Client: The target is a thioesterase domain-containing protein from Oceanospirillales.

Target sequence: MQERISSREWLERTRTSGDVDAILALVPYAQRIGVSAMIEPQGRLYRLAPQQDNIGNVLLPALHGGVVAAFMETAASLELMLVARAVRLPKVIDFSIDYLRTANLVPTLARCTVLREGRRMANVQVCAWQDDATKPIAMARLHLLLAEPPDVDSDAIASHA

Starting minibinder: MLSREELLEIIKKFFPKNKPYIAEFIGSDDFELEFEFTSKNHLRIRVRGEGGISYDFEYSEELARELVEKQ

Predicted starting complex, target first:
Amino acid sequence: MQERISSREWLERTRTSGDVDAILALVPYAQRIGVSAMIEPQGRLYRLAPQQDNIGNVLLPALHGGVVAAFMETAASLELMLVARAVRLPKVIDFSIDYLRTANLVPTLARCTVLREGRRMANVQVCAWQDDATKPIAMARLHLLLAEPPDVDSDAIASHA
Amino acid sequence: MLSREELLEIIKKFFPKNKPYIAEFIGSDDFELEFEFTSKNHLRIRVRGEGGISYDFEYSEELARELVEKQ
Repeated sequence: MQERISSREWLERTRTSGDVDAILALVPYAQRIGVSAMIEPQGRLYRLAPQQDNIGNVLLPALHGGVVAAFMETAASLELMLVARAVRLPKVIDFSIDYLRTANLVPTLARCTVLREGRRMANVQVCAWQDDATKPIAMARLHLLLAEPPDVDSDAIASHA
Repeated sequence: MLSREELLEIIKKFFPKNKPYIAEFIGSDDFELEFEFTSKNHLRIRVRGEGGISYDFEYSEELARELVEKQ
């Protein structure tokens, strides 16, 4: 029998090695929309590649900036997997986003702040910007469910878009 | 300059085009929508899905006007 490591052990080894790409590989959606991450001294910097997707009417820029919302949701989940106790992709329960400026067809950057990490829940804030970090295009706050002991062995990682 | 009521009417008129994207984002096509201007003068679009899932999309009134007027 080949050695099999738990999701927890795999994540611990991956976090220790700093292999952000291995964590991103767990989220095919992130790869599809063009999300990457870098580790910097001040923390993770998440990046959304420019989108060519259609922003077809007056309301769609902000909800087709729903790629921006999806990016920020994804960043929050990755942050918990990279730096918190999340052993699999967290489930989003509440998502609130304030759109502050229209997005341009340029890279979007984001940083996360874990406001609280409880036993089963985490509260994360995400700030997204393009050219100037002092002028965010959006701010989001999320509540996410974390994996629970002793249920780590029983459930597949839930995902959603 | 449009009144808030007029802004909401325009937004609600075009919002059905967003329904498929909202369904994809929350993972369900069974949701309720609320549109309002909050006490902070923000346009809020609230999506409530199954299981108590809640997504709030907020815009300042100025940004909401800009988006409507770009049409």

Consultant: All structures and binding outcomes discussed here are computed predictions, not measurements.

Client: What do the binder mutations Ile26Val, Ser54Met and Phe57Val do to affinity?

Consultant: They reduce predicted affinity sharply. In the starting binder's third strand, Ser54 makes backbone hydrogen bonds with target Ile93 and Phe95, while Phe57 rests against target Ile97 and Tyr99. Ile26 has no lasting contact. The variant cannot be placed reliably. Valine may be too small to replace the ring, though the mutations cannot be judged separately.

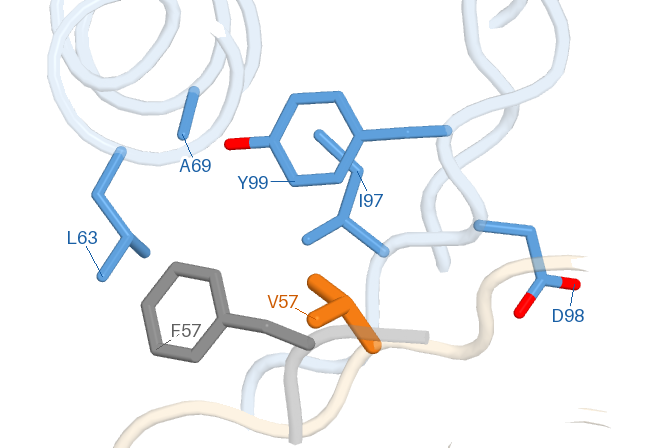
Phe57Val is overlaid on the earlier pose, with the old side chain gray, the new one orange and target residues, including Ile97 and Tyr99, blue. Dashes in these pictures mark polar contacts in a single prediction; some don't hold up in repeat predictions, and the text doesn't count them.

Client: Comment on whether Tyr21Leu, Asp56Trp and Phe57Ala favour or disfavour binding.

Consultant: They strongly disfavour predicted binding. Originally, Tyr21 in the first helix leans on target Leu60, and Asp56 pairs its backbone with target Phe95 and Ile97. No dependable complex emerges for the variant. Alanine removes the ring at position 57, which plausibly leaves a hydrophobic patch uncovered.

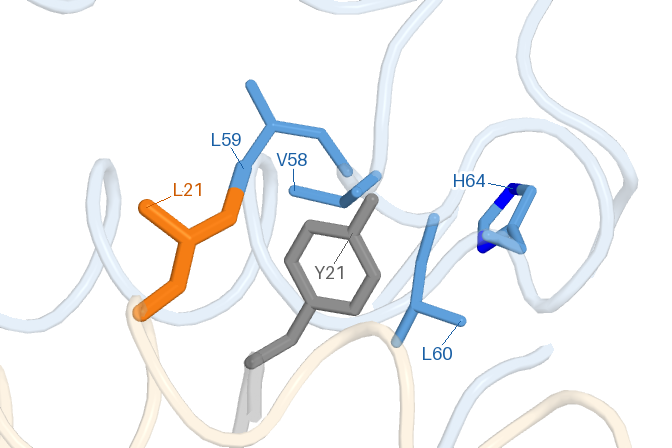
Tyr21Leu is shown near target Leu59 and Leu60.

Client: Claim: the Phe57Trp, Leu67Arg and Val68Met variant binds better than the starting design. Agree or disagree?

Consultant: Disagree; it is predicted to bind far worse. In the second helix, Val68 sits against target Val58, which Leu67 only grazes. The new contacts are uncertain, but tryptophan may crowd the space phenylalanine fills, and arginine brings charge toward a mostly nonpolar patch.

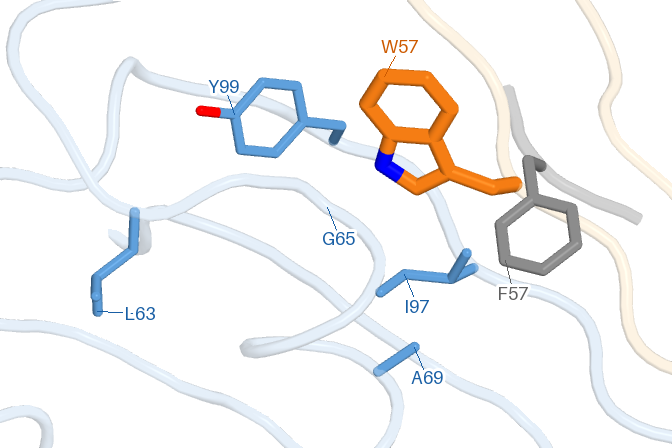
Phe57Trp appears with target Ala69, Ile97 and Tyr99.

Client: What happens to affinity with Glu24Ile and Asp56Phe?

Consultant: Predicted affinity falls steeply. Glu24 originally brushes target Arg32, and Asp56 lies against target Ser96. The variant has no trustworthy pose. Both mutations put hydrophobic groups beside polar neighbours, a possible mismatch.

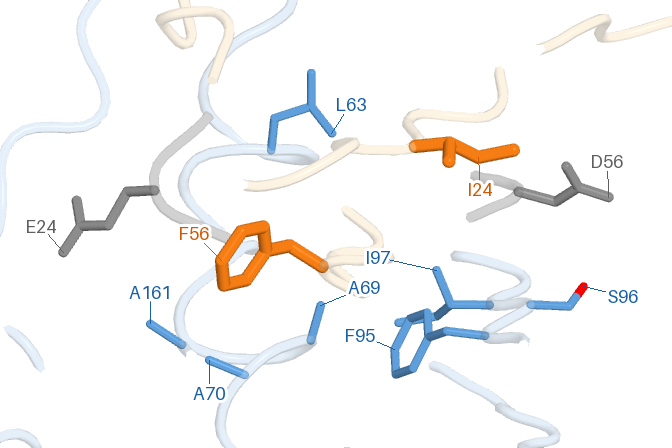
Asp56Phe and Glu24Ile are overlaid on the earlier pose, with target Phe95, Ser96 and Ile97.

Client: Do Asp56Trp, Glu58Met and Lys70Leu favour or disfavour binding?

Consultant: They heavily disfavour it in the predictions. Glu58 forms backbone hydrogen bonds with target Ile97 and Tyr99, but sits near the like charge of target Asp98. Lys70 hardly reaches target Thr102. Methionine removes the charge conflict, yet the variant finds no clear placement. Perhaps the bulky tryptophan outweighs any relief.

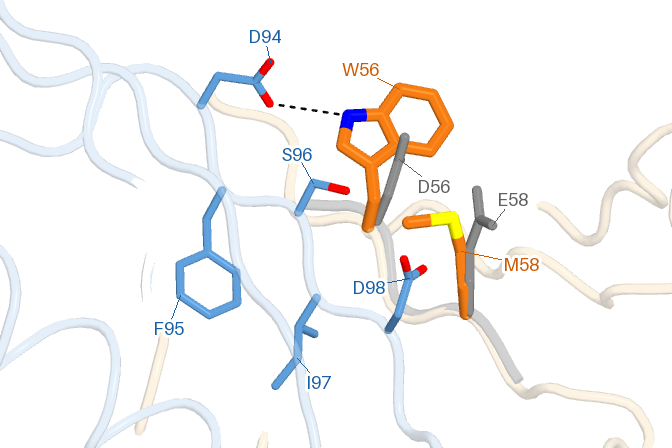
Asp56Trp and Glu58Met are shown along target Asp94 to Asp98.

Client: Claim: Ile11Leu, Glu24Gly and Leu67Tyr make a better binder. Agree or disagree?

Consultant: Disagree; modelled binding is much weaker. Ile11 originally contacts target Leu59, while the other two positions are peripheral. Glycine could loosen the first helix and tyrosine could crowd the interface edge, but without a reliable structure these remain guesses.

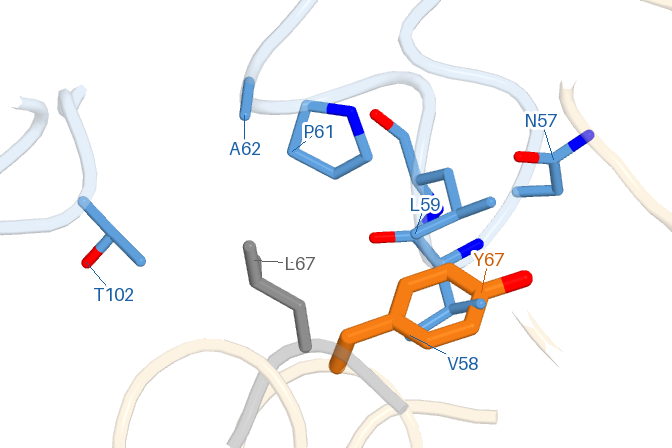
Leu67Tyr is overlaid on the earlier pose near target Val58, Ala62 and Thr102.

Client: How do Phe25Leu, Ile53Leu and Tyr55Gln affect affinity?

Consultant: They lower computed affinity. Leu25 keeps phenylalanine's contacts with target Ala69, Ala70 and Glu73 but loses Phe95. Gln55 still meets target Phe95, but lacks tyrosine's hydrogen bond to target Glu73 and its packing on Val92. The binder shifts, losing a backbone bond to target Ile93. New contacts, including Leu53 against that isoleucine, apparently cannot make up for the two rings.

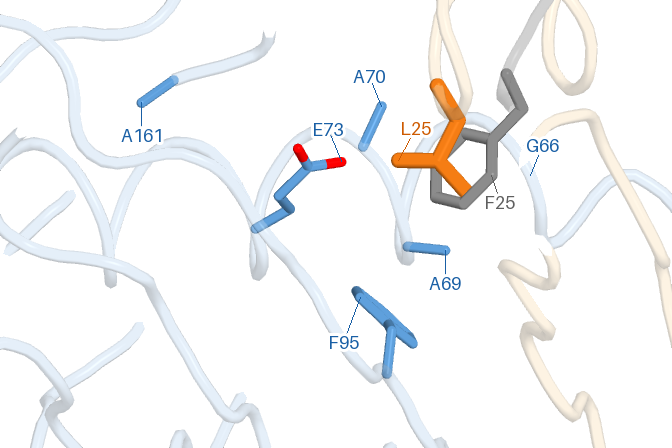
Phe25Leu appears with target Ala69, Ala70, Glu73 and Phe95.

Client: Comment on whether Asn18Asp, Asp56Glu and Lys70Tyr favour binding.

Consultant: They are predicted to disfavour it greatly. Asn18 originally touches target Leu60, so aspartate would put charge beside a hydrophobic side chain. Glu56 keeps its charge but is longer, and may fit less well against target Ser96. The variant's pose is too uncertain to tell which matters.

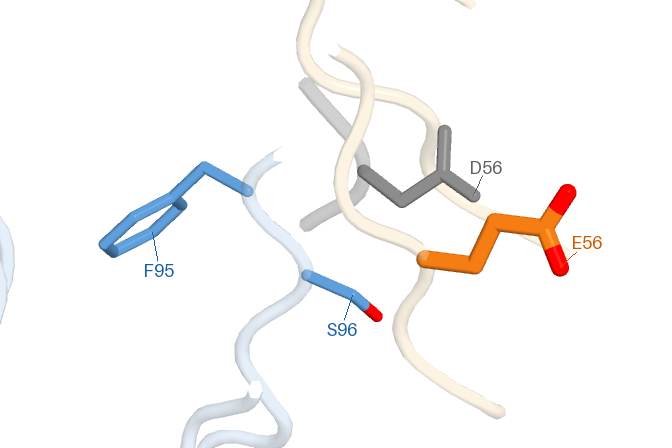
Asp56Glu is overlaid on the earlier pose beside target Phe95 and Ser96.

Client: Claim: Phe15Gly, Phe25Asp and Glu66His improve on the best design so far. Do you agree?

Consultant: No; expected binding is far worse. Phe15 normally covers target Leu59 and Leu63, Phe25 bridges the target's helix and strand, and Glu66 just skims target Thr102. No convincing complex forms. Removing both rings probably costs hydrophobic packing, and burying aspartate near target Glu73 would add repulsion.

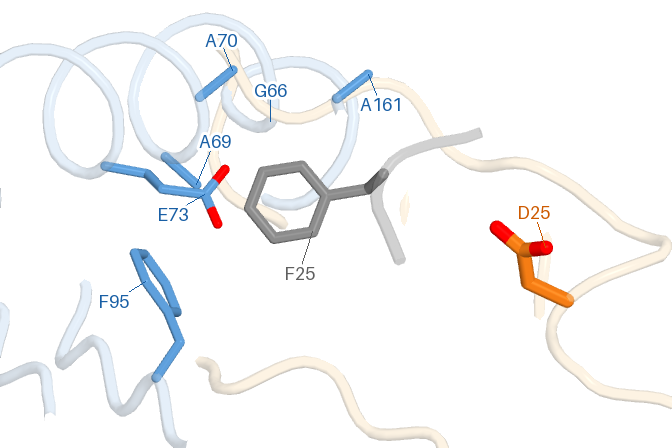
Phe25Asp is overlaid on the earlier pose with target Ala69, Glu73 and Phe95.

Client: What do Phe15Trp and Asn18Asp do to affinity?

Consultant: They cut predicted affinity severely. The original residues lie against target Leu59, Leu60 and Leu63, and their replacements cannot be located with confidence. Asn18Asp again accompanies a large loss, consistent with charge being unwelcome there, though the larger ring could also be responsible.

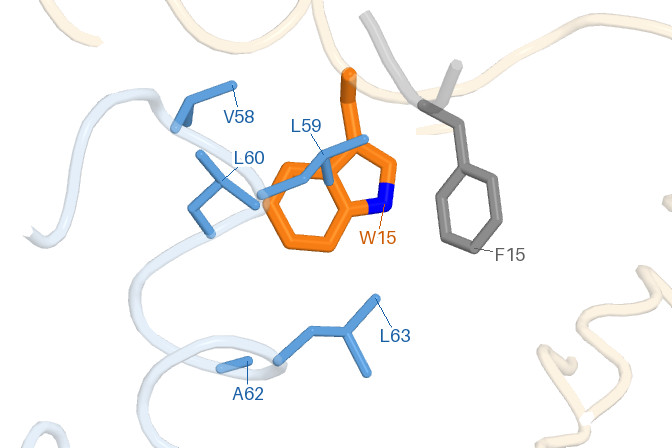
Phe15Trp is overlaid on the earlier pose near target Leu59, Leu60 and Leu63.

Client: Do Tyr21Ser and Ser54Tyr help or hinder binding?

Consultant: They greatly hinder modelled binding. Serine probably cannot reach target Leu60 as Tyr21 does, and a large ring at position 54 might disturb backbone pairing with target Ile93 and Phe95. There is no dependable pose to confirm either idea.

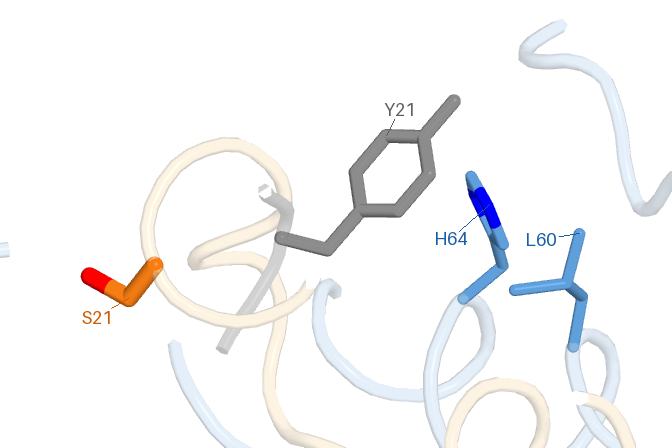
Tyr21Ser is overlaid on the earlier pose with target Leu60 and His64.

Client: Claim: the Ser54Tyr, Asp56His and Leu63Ile variant is a better binder. Agree or disagree?

Consultant: Disagree; it is computed to bind much worse, so the starting sequence remains the best design so far. Binder Leu63 originally nestles against target Tyr99 and Leu100, and isoleucine's different branching may fit poorly. Two residues of the pairing strand also change, and the variant's placement is unresolved, so the cause stays open.

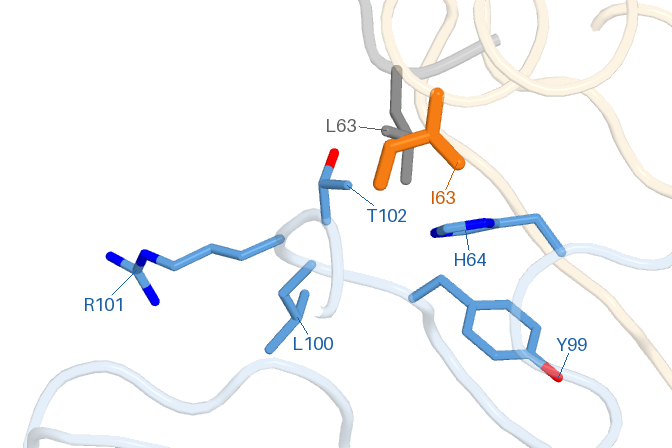
Binder Leu63Ile is shown beside target Tyr99, Leu100 and Arg101.

Client: What do Ser54Val and Glu58Asn do to affinity?

Consultant: They raise predicted affinity greatly, and both are carried forward. Asn58 retains the backbone bonds to target Ile97 and Tyr99 while removing the negative charge beside target Asp98. It also gains hydrogen bonds to target Ser96, Asp98 and the Ile97 backbone. Val54 keeps the backbone bond to target Phe95, though not the one to Ile93 here. Trading repulsion for hydrogen bonds is the likeliest explanation, but valine suits strands and may contribute.

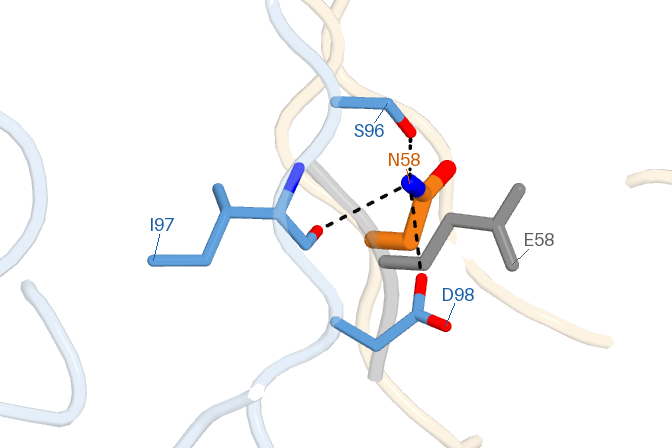
Glu58Asn appears with target Ser96, Ile97 and Asp98.

Client: On that background, comment on whether Glu24Asp, Leu67Phe and Gln71Tyr favour binding.

Consultant: They disfavour predicted binding, so they are dropped. In the best design so far, Glu24 forms a salt bridge with target Arg32 and touches target Tyr29. The shorter aspartate keeps only the salt bridge. Position 67 trades target Pro61 for Ala62, and position 71 has no stable contact either way. The lost packing may explain the decline.

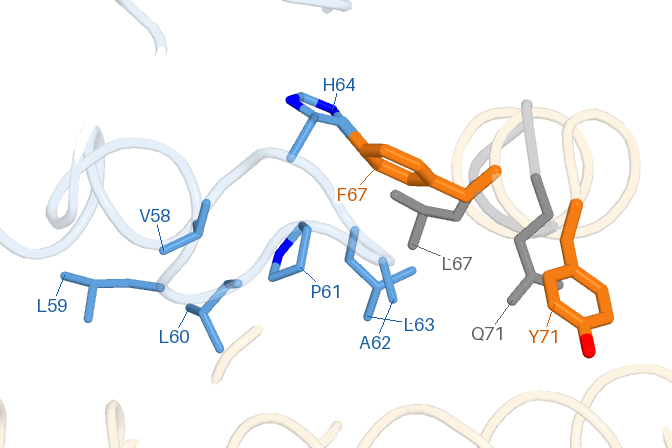
Leu67Phe and Gln71Tyr are shown with target Val58 to His64.

Client: Claim: Tyr55Trp, Phe57Ile and Leu63Tyr beat the best design so far. Agree or disagree?

Consultant: Disagree; the variant is expected to bind worse. Trp55 reaches target Leu59 and Leu60 but gives up Val92 and the hydrogen bond to Glu73. Ile57 still meets target Ile97 and Tyr99, while Tyr63 exchanges target Leu100 for Arg101 and Thr102. The binder shifts, taking Phe25 off target Ala69 and Ala70 and breaking the Glu24 salt bridge. The contacts gained in this step seem worth less than those lost.

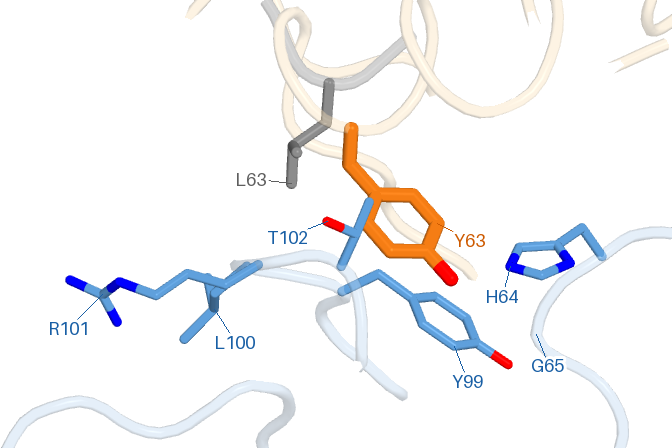
Binder Leu63Tyr appears with target Tyr99 to Thr102.

Client: How does affinity respond to Phe14Gln, Asn18Gln and Leu67Ile?

Consultant: Predicted affinity stays about the same, and the mutations are not kept. Gln14 gains a contact with target Leu60, while position 18 remains marginal. Position 67 moves from target Pro61 to Thr102, and binder Glu66 loses its hydrogen bond to that threonine. These small changes may cancel out.

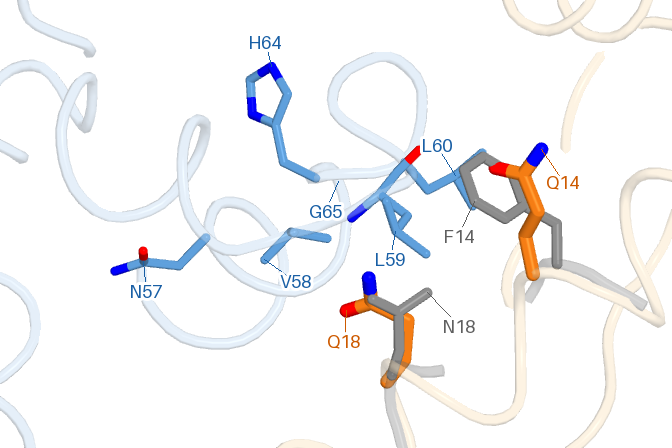
Asn18Gln and Phe14Gln are shown near target Val58, Leu59 and Leu60.

Client: Do Arg4Lys, Ser60Val and Gln71Asn favour or disfavour binding?

Consultant: They favour predicted binding, and all three are kept. Ser60, in the loop after the pairing strand, has no persistent contact. Val60 makes a backbone hydrogen bond with target Tyr99 and rests on target Leu100. Lys4 stays off the interface and Asn71 only brushes target Ala62, so valine is the probable contributor, although this step does not isolate it.

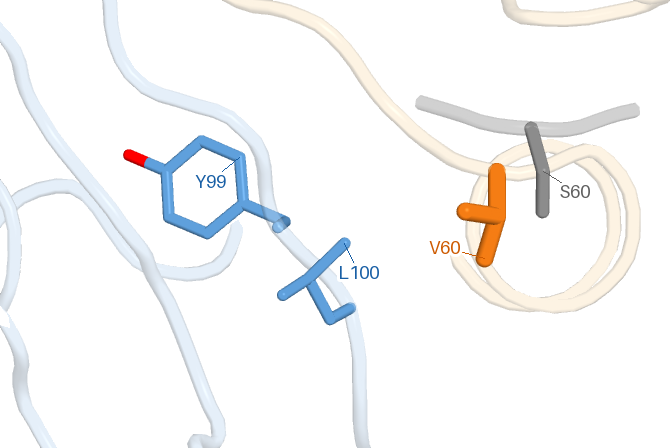
Ser60Val is shown beside target Tyr99 and Leu100.

Client: Claim: adding Phe15Tyr, Phe57Asn and Asn58Tyr gives a better binder. Agree or disagree?

Consultant: Disagree; predicted binding is far worse. The binder shifts, and none of the new residues holds a steady contact. Phe15 was only grazing target Ala62 by this stage, so the larger costs are probably Phe57's packing on target Ile97 and Tyr99 and Asn58's hydrogen bonds.

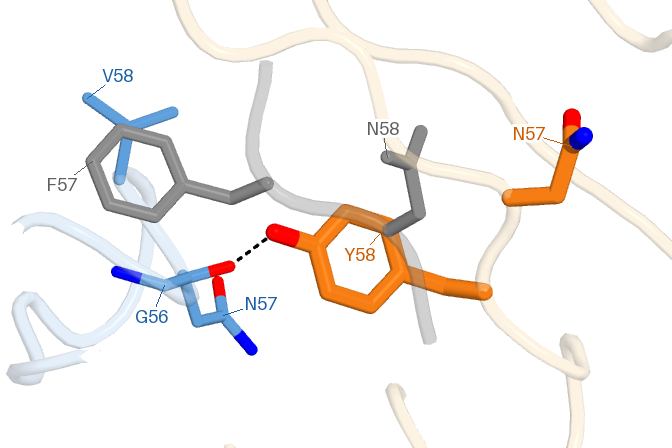
Asn58Tyr and Phe57Asn are shown with the old binder overlaid on the new pose, near target Gly56, Asn57 and Val58.

Client: Which design is best overall?

Consultant: The one carrying Arg4Lys, Ser54Val, Glu58Asn, Ser60Val and Gln71Asn. It is predicted to bind far better than the start, and its interface is modelled with confidence.

Final sequence: MLSKEELLEIIKKFFPKNKPYIAEFIGSDDFELEFEFTSKNHLRIRVRGEGGIVYDFNYVEELARELVEKN

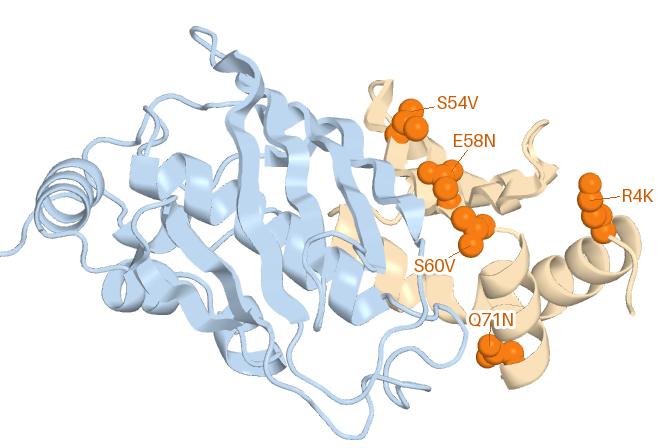
The final complex shows the target in pale blue and the binder in pale orange, with side chains that differ from the start as orange spheres.

Client: What does this target want from a binder?

Consultant: The predictions favour backbone pairing between binder residues 54 to 60 and the target strand from Ile93 to Tyr99. Along it, they prefer a compact residue such as valine at 54, aspartate at 56, neutral, hydrogen-bonding asparagine at 58 facing target Ser96 and Asp98, and valine at 60 against target Leu100.

Aromatic side chains support that pairing. Binder Phe25 spans the target's helix and Phe95, Tyr55 hydrogen-bonds to target Glu73, and Phe57 and Tyr59 both meet target Tyr99. Around them, binder Tyr21 and Leu63 cover target leucines, Glu24 pairs with target Arg32, and Glu66 bonds to target Thr102.

The predictions argue against replacing the rings at binder positions 25, 55 and 57, putting bulky residues at 54, 56 or 58, or placing negative charge beside target Asp98, Glu73 or Leu60. Because every step combines mutations, each single-position preference remains an inference.